A nanobody on the helical face of a plasmid stabilisation system protein

The target is a plasmid stabilisation system protein from Neisseriaceae, possibly one domain of a longer chain. The nanobody covers a mostly helical surface. Leu13, Ile14, Leu17, Ala18, Ala21, Val26, Ala29 and Leu33 give it a greasy core, and Glu10, Glu11, Glu30 and Glu37 make it acidic. Trp5, on a strand, and Asn7 lie at one side.

Everything here is computed, not measured: the structures are modelled, and each effect reflects how favorably a structure prediction model rates the interface.

Target sequence: MNILWSNEAEEGLITILAHVADFAGVASAEKYLNEFERLIQLAAANPHMGKAGLIPNTRELFPIRGKYRIVYEIQDDVLWIVALKSTRQLHGE

Starting nanobody: EVQLVESGGGLVQTGDSLRLSCAASGSTSLILGMAWFRQAPGKQRELVARVNHFGNTEYADFAKVRFTISRDTAKQTVYLQMSSLRPEDTAVYYCAVRDVRGTYWGQGTQVTVSS

The predicted pose of the binder on its target:
Amino acid sequence: MNILWSNEAEEGLITILAHVADFAGVASAEKYLNEFERLIQLAAANPHMGKAGLIPNTRELFPIRGKYRIVYEIQDDVLWIVALKSTRQLHGE
Amino acid sequence: EVQLVESGGGLVQTGDSLRLSCAASGSTSLILGMAWFRQAPGKQRELVARVNHFGNTEYADFAKVRFTISRDTAKQTVYLQMSSLRPEDTAVYYCAVRDVRGTYWGQGTQVTVSS
């Protein structure tokens, strides 16, 4: 199954990896990227493994001990990554 | 820390093609995106095309039909294939690389398209 990333999800990934590199170094950011990719590939092979999302037809993955949320949906045999966000900073000002 | 080596610019005729390349080297393999920008005399620098870590591309409207961005991940090199060149494409073309710590810029390569 092909995987495509929305612009919002791509920017979320970049923001997260920049923050991880800042506080824990580039090697840690690479480990986080690898884990995100591993879990998304598993979902592409097993589309229903994610938790049913609040929005109809979406599912959610919670990598890194639940510190992040990946929102995806299946459309036309494509796994669409809709959003990737930190779960800690849900109420920014 | 990340060093960029641009090549492929020069003087060409209207209608010609040109291939720019930019090789990234240095301290990290975690490159998240690569891009080409251009700046014509008296104008602001503008995006031409970009490609991210996953291979997704974005093009400026003027570039969509005539230019193609591609990358070689093994060499950490980005290319810009420019076709059907016009005098308004005359500019300094800059390579840009984004990693997790910031954006790095090349020194630019001149492209001049004569009538």

Residues are numbered sequentially along each chain, not by an antibody scheme. In the starting model, CDR1 places Leu30 and Leu32 on the greasy core. CDR2 brings Asn52 to Glu10, His53 to Leu33 and Glu37, and Phe54 to Trp5, Leu13 and Glu37. CDR3 adds Arg98 on Ile14 and Val100 on Leu17 and Ala21.

1. The first variant carries two CDR3 mutations, arginine 98 to methionine and arginine 101 to isoleucine. In the parent sequence, Arg98 lies against target Ile14, while Arg101 only grazes Val26. The pair is predicted to be deleterious, so the parent sequence stays. The model finds no reliable placement for either new side chain. Losing two positive charges beside an acidic surface may contribute, but the mutations cannot be judged separately.

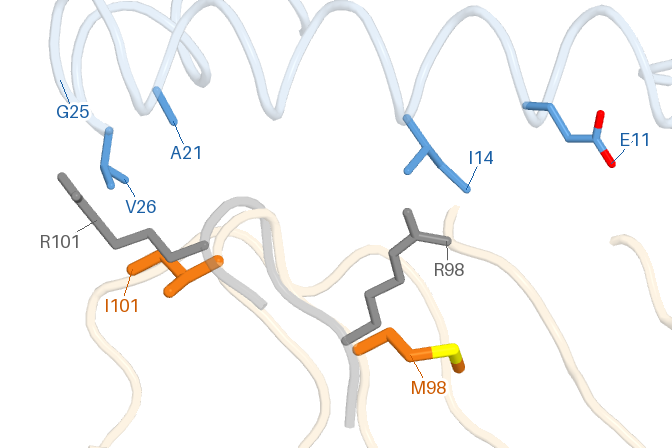
Arginine 98 to methionine and arginine 101 to isoleucine near target Glu11, Ile14 and Val26, with old side chains gray, new ones orange and target residues blue. Throughout, dashed lines are the polar contacts of just the one model drawn; the description keeps to bonds found in a majority of the models.

2. The next mutation is phenylalanine 54 to arginine, in CDR2. Phe54 rests on target Trp5, Leu13 and Glu37. This variant ranks worse, and the phenylalanine is kept. The arginine has no dependable modelled position, even with Glu37 nearby. Probably a charged, flexible chain is a poor substitute for an aromatic ring against Trp5 and Leu13.

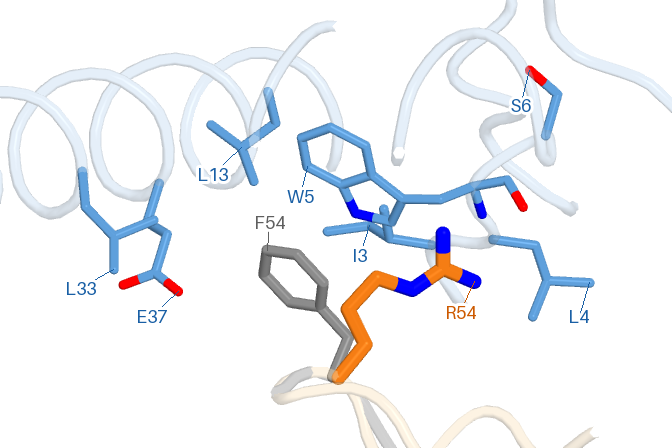
Phenylalanine 54 to arginine near target Trp5, Leu13 and Glu37, with the variant laid onto the earlier design's pose.

3. Phenylalanine 54 to threonine tests the same site with a small, uncharged residue, in place of a ring that contacts Trp5, Leu13 and Glu37. It too is predicted to be deleterious and is not carried forward. Again the pose is too uncertain to read contacts from. Threonine has no ring and much less surface to offer, which may be the cost.

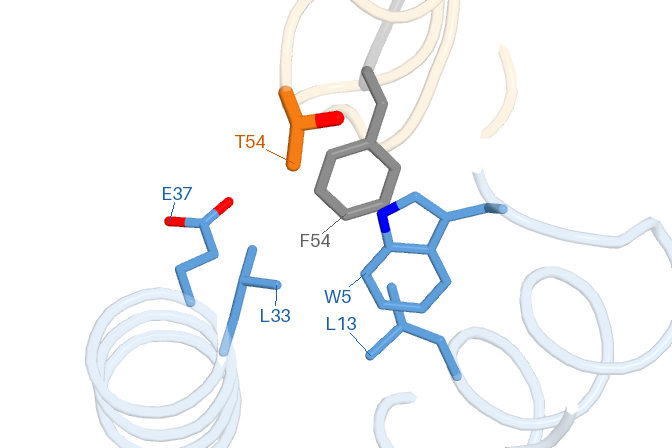
Phenylalanine 54 to threonine near target Trp5, Leu13, Leu33 and Glu37.

4. Here serine 29 to histidine, in CDR1, is combined with valine 100 to methionine, in CDR3. Ser29 has no steady contact with the target; Val100 sits on Leu17 and Ala21. The double variant ranks worse than the parent sequence, which remains in place. Neither new side chain is placed with confidence, and the contacts do not show which mutation is responsible.

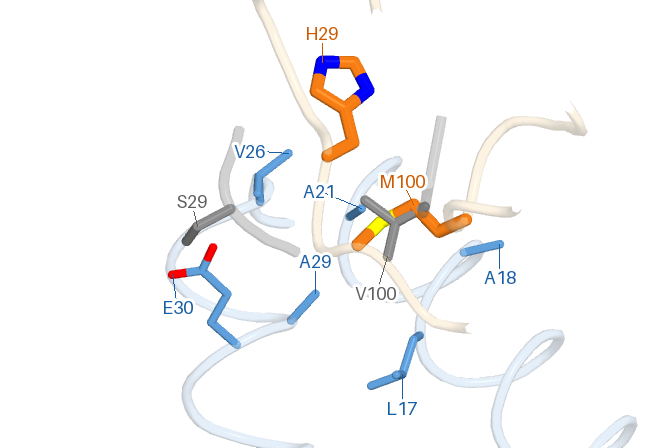
Serine 29 to histidine and valine 100 to methionine near target Leu17, Ala21, Val26 and Glu30.

5. Valine 100 to leucine is a single mutation at the residue that covers Leu17 and Ala21. Although leucine is just as greasy, the change is predicted to be deleterious, and valine stays. No trustworthy pose emerges. The extra bulk may be hard to fit in this spot.

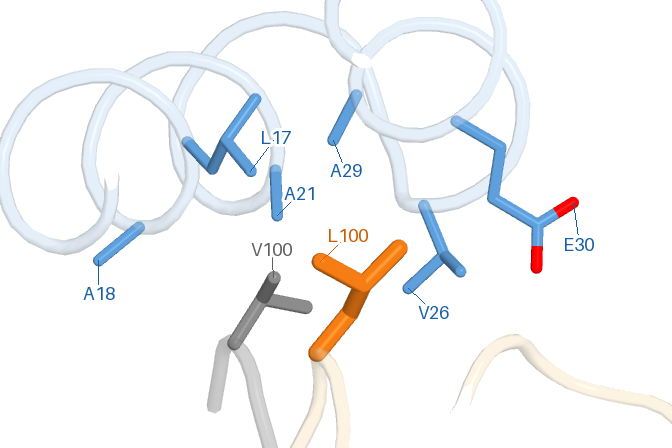
Valine 100 to leucine near target Leu17, Ala18, Ala21 and Val26.

6. Glutamate 58 to tyrosine changes a CDR2 residue that makes no steady contact with the target. This variant ranks better and becomes the new parent sequence. Tyr58 itself only brushes Asn7, while the binder's unchanged Asn56 now rests on Trp5. Removing a negative charge from the edge of a glutamate-rich surface plausibly helps.

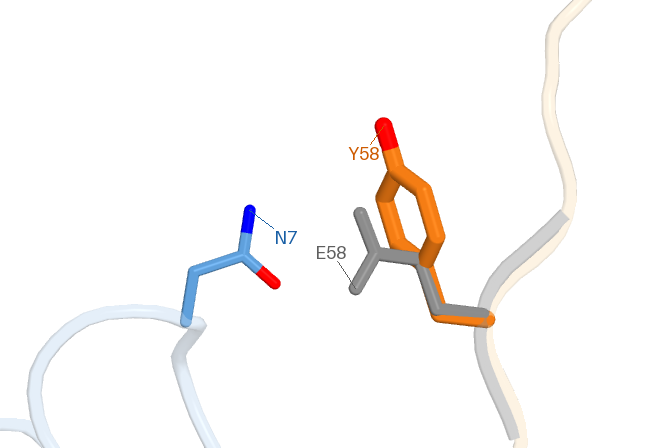
Glutamate 58 to tyrosine near target Asn7, with the old binder laid onto the new pose.

7. This variant returns tyrosine 58 to glutamate and also changes arginine 98 to leucine. In the current parent sequence, Tyr58 touches Asn7 lightly, and Arg98 both forms a salt bridge with Glu11 and lies on Ile14. Together the mutations are predicted to be deleterious, and neither is kept. The model offers no confident position for either residue. The lost positive charge opposite Glu11 and the restored negative charge could each matter; this pair cannot separate them.

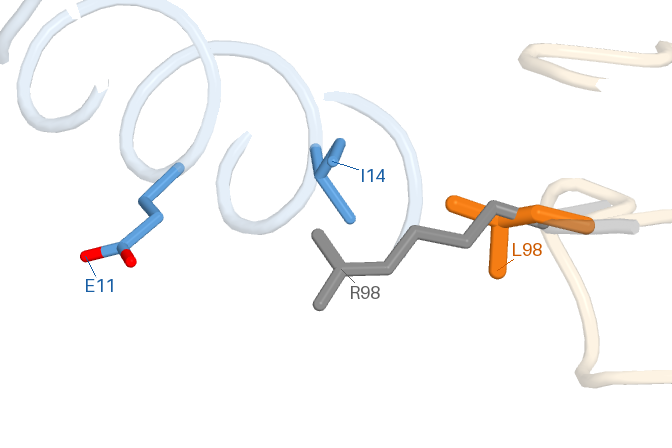
Arginine 98 to leucine near target Glu11 and Ile14.

8. Histidine 53 to arginine alters a CDR2 residue that lies on Leu33. The variant ranks worse, so histidine remains. Arg53 keeps the Leu33 contact and gains a salt bridge with Glu37, and binder Ser29 gains a hydrogen bond to Glu30. Elsewhere, however, Ser29 leaves Val26, Arg50 loses its salt bridge with Glu10, and Phe54 leaves Leu33. The new charge pairing apparently does not repay those losses.

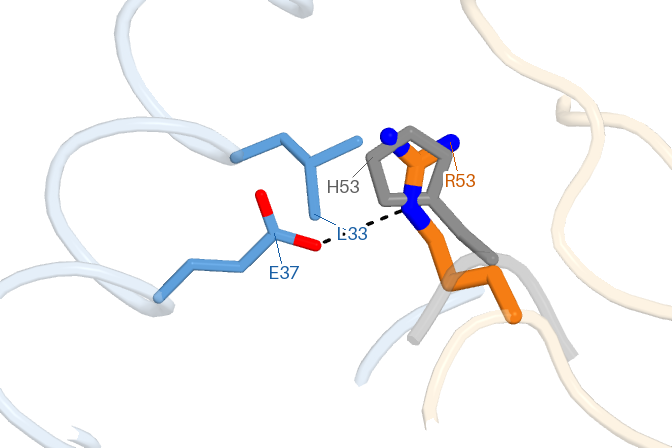
Histidine 53 to arginine near target Leu33 and Glu37.

9. Two CDR2 mutations come together: asparagine 52 to tyrosine and phenylalanine 54 to histidine. Asn52 contacts and hydrogen-bonds Glu10; Phe54 covers Trp5, Leu13, Leu33 and Glu37. The pair is predicted to be strongly beneficial and becomes the parent sequence. Tyr52 now spreads over Asn7, Glu10, Glu11 and Ile14, with a hydrogen bond to Glu11. His54 gives up Leu13 and Leu33 but stays on Trp5, contacts Glu10, and hydrogen-bonds Glu10 and Glu37; its backbone also bonds to Glu10. Nearby, Asn56 gains a hydrogen bond to Asn7, while Arg50 shifts its salt bridge from Glu10 to Glu11. Aromatic rings that also carry polar groups seem to suit this mix of greasy and acidic residues, though the two contributions remain unseparated.

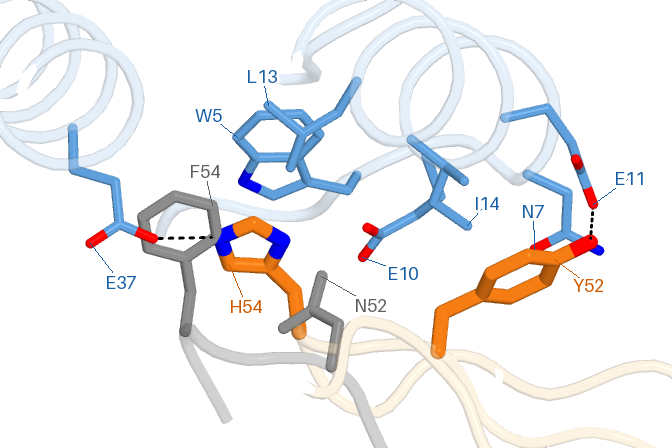
Asparagine 52 to tyrosine and phenylalanine 54 to histidine near target Trp5, Asn7, Glu10, Glu11 and Glu37.

10. Tyrosine 52 to isoleucine replaces the residue that spans Asn7, Glu10, Glu11 and Ile14 and hydrogen-bonds Glu11. It ranks far worse, and tyrosine is retained. Ile52 has no confident pose. It is greasy enough for Ile14, but it lacks both the ring and the hydroxyl, a likely handicap beside two glutamates.

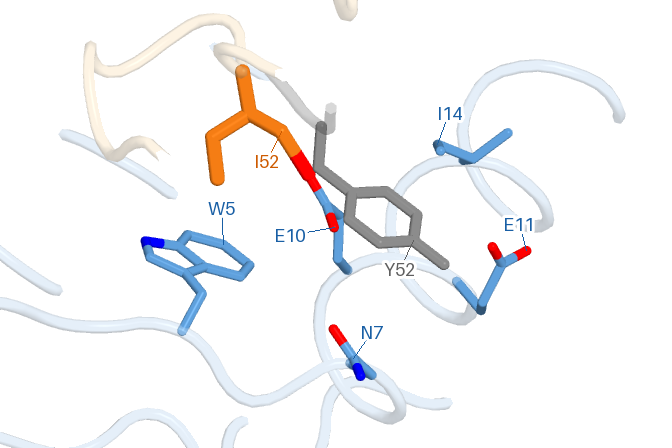
Tyrosine 52 to isoleucine near target Asn7, Glu10, Glu11 and Ile14.

11. Serine 29 to alanine trims a CDR1 side chain that makes only slight contact with Val26. The mutation is predicted to be neutral, and the parent sequence is unchanged. Ala29 sits more firmly on Val26, but Arg50 loses its salt bridge with Glu11. The gain and the loss may roughly cancel.

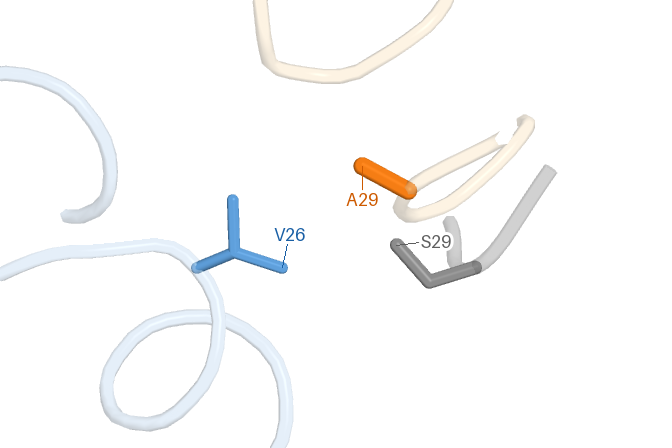
Serine 29 to alanine near target Val26.

12. Histidine 53 to tyrosine revisits a residue that now makes only light contact with Glu10, Leu33 and Glu37. This variant ranks better, and Tyr53 joins the parent sequence. The new ring settles on Leu33. Its larger aromatic surface probably covers that leucine better than histidine does.

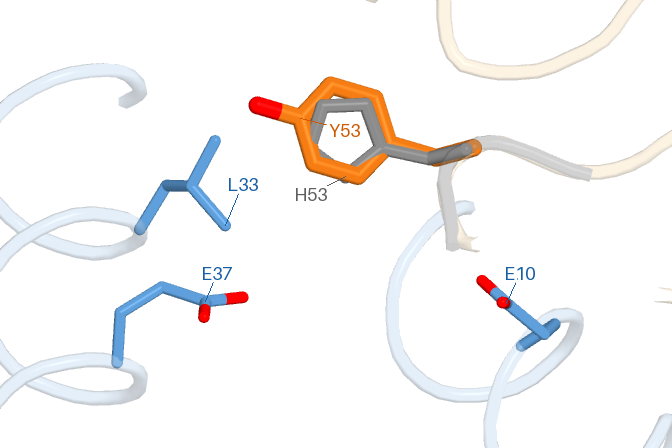
Histidine 53 to tyrosine near target Glu10, Leu33 and Glu37.

13. Arginine 101 to glutamine removes a charge from a CDR3 residue lying on Val26. The prediction is neutral, and arginine stays. Gln101 keeps the same contact, which suggests that the charge itself matters little here.

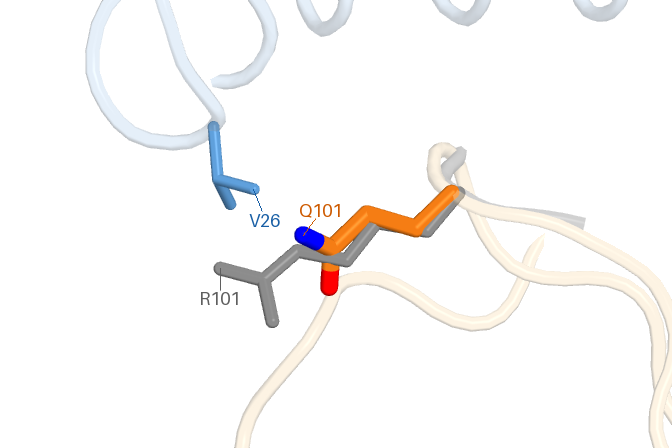
Arginine 101 to glutamine near target Val26.

14. Tyrosine 52 and histidine 54 both become phenylalanine. Tyr52 covers Asn7, Glu10, Glu11 and Ile14 and hydrogen-bonds Glu11; His54 rests on Trp5 and Glu10 and hydrogen-bonds Trp5, Glu10 and Glu37. The double variant is predicted to be strongly deleterious and is dropped. Phe52 keeps only Glu10 and Ile14, while Phe54 recovers Leu13 and Leu33 alongside Trp5 and Glu37. Both rings remain, so the missing hydrogen bonds are the likelier problem, in a proportion this pair cannot reveal.

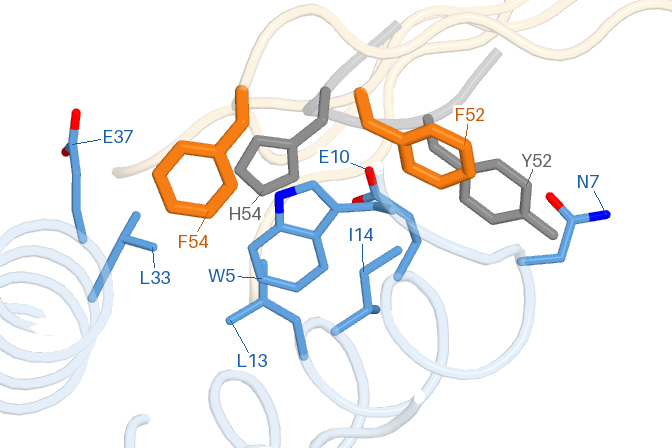
Tyrosine 52 to phenylalanine and histidine 54 to phenylalanine near target Trp5, Asn7, Glu10, Leu13 and Glu37.

15. In CDR3, arginine 98 to leucine accompanies valine 100 to threonine. Arg98 lies on Ile14, and Val100 on Leu17, Ala21 and Val26. Their combination ranks worse, leaving the parent sequence as it was. Leu98 barely reaches Ile14, Thr100 loses Val26, and the unchanged Arg101 leaves Val26 as well. Threonine is close to valine in size but more polar, which may suit this greasy patch less; the share due to leucine 98 is unknown.

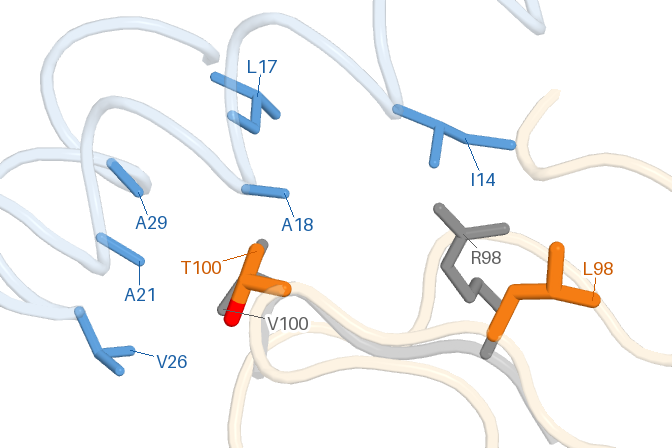
Arginine 98 to leucine and valine 100 to threonine near target Ile14, Leu17, Ala21 and Val26.

16. Tyrosine 52 to histidine is paired with arginine 98 to tryptophan. Tyr52 provides the broad contact around Glu10 and the hydrogen bond to Glu11, and Arg98 covers Ile14. The pair is predicted to be strongly deleterious, and both original residues stay. Neither replacement has a dependable pose, so the contacts cannot apportion the damage.

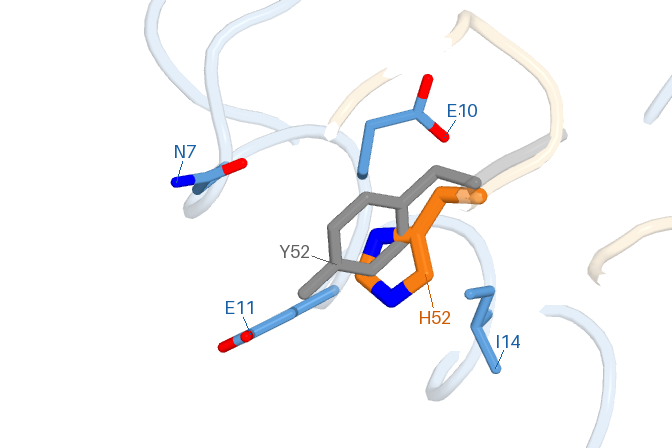
Tyrosine 52 to histidine near target Asn7, Glu10, Glu11 and Ile14.

17. Histidine 54 to valine is a single mutation at the residue whose side chain hydrogen-bonds Trp5, Glu10 and Glu37. It ranks far worse and is rejected. Val54 still touches Trp5 and Glu10 and keeps the backbone hydrogen bond to Glu10, but the side-chain bonds are gone. Tyr53 gains a bond to Glu37, while Leu32 loses Leu17 and Tyr52 loses Asn7. Valine's inability to hydrogen-bond through its side chain is the likely weakness.

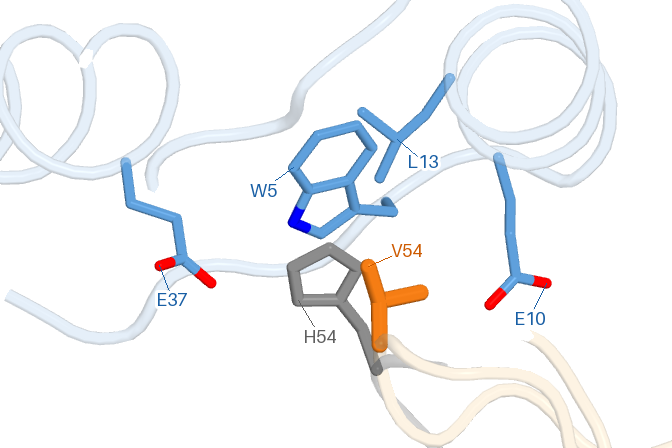
Histidine 54 to valine near target Trp5, Glu10, Leu13 and Glu37.

The best design therefore carries Tyr52, Tyr53, His54 and Tyr58, and is predicted to be far better than the starting nanobody.

Final nanobody: EVQLVESGGGLVQTGDSLRLSCAASGSTSLILGMAWFRQAPGKQRELVARVYYHGNTYYADFAKVRFTISRDTAKQTVYLQMSSLRPEDTAVYYCAVRDVRGTYWGQGTQVTVSS

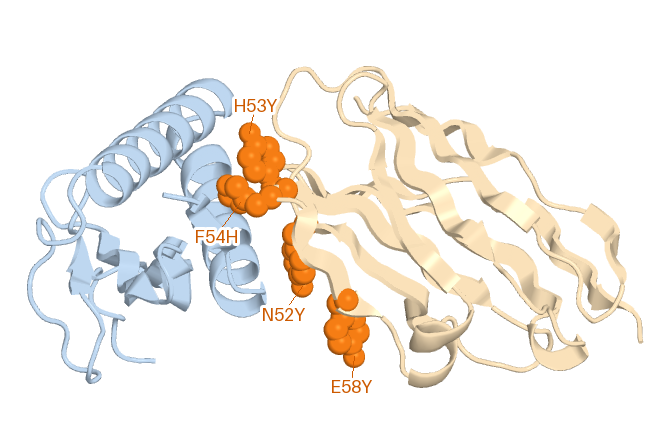
The whole final complex, with the target pale blue, the binder pale orange and the side chains that differ from the start shown as orange spheres.

What the predictions favor is a CDR2 that combines aromatic surface with hydrogen bonding. Position 52 favors tyrosine, which reaches Ile14 and Glu11 together; isoleucine fails alone, and phenylalanine and histidine fail in company. Position 54 favors histidine alongside Tyr52, and valine there is costly. Position 53 wants a broad ring over Leu33, with tyrosine preferred to histidine and arginine. At position 58, tyrosine is preferred to glutamate, in keeping with an acidic target surface.

In CDR3, position 100 favors valine: leucine fails alone, while methionine and threonine fail only in pairs. Arginine 98 looks worth keeping near Ile14 and Glu11, but every replacement was tested alongside another mutation, so that lesson is tentative. Positions 29 and 101 tolerate alanine and glutamine respectively, and offer little to gain from those changes. In CDR1, Leu30 and Leu32 supply greasy contacts but were never varied. The main things to avoid are added negative charge near the glutamates and purely greasy side chains where the target also offers hydrogen bonds.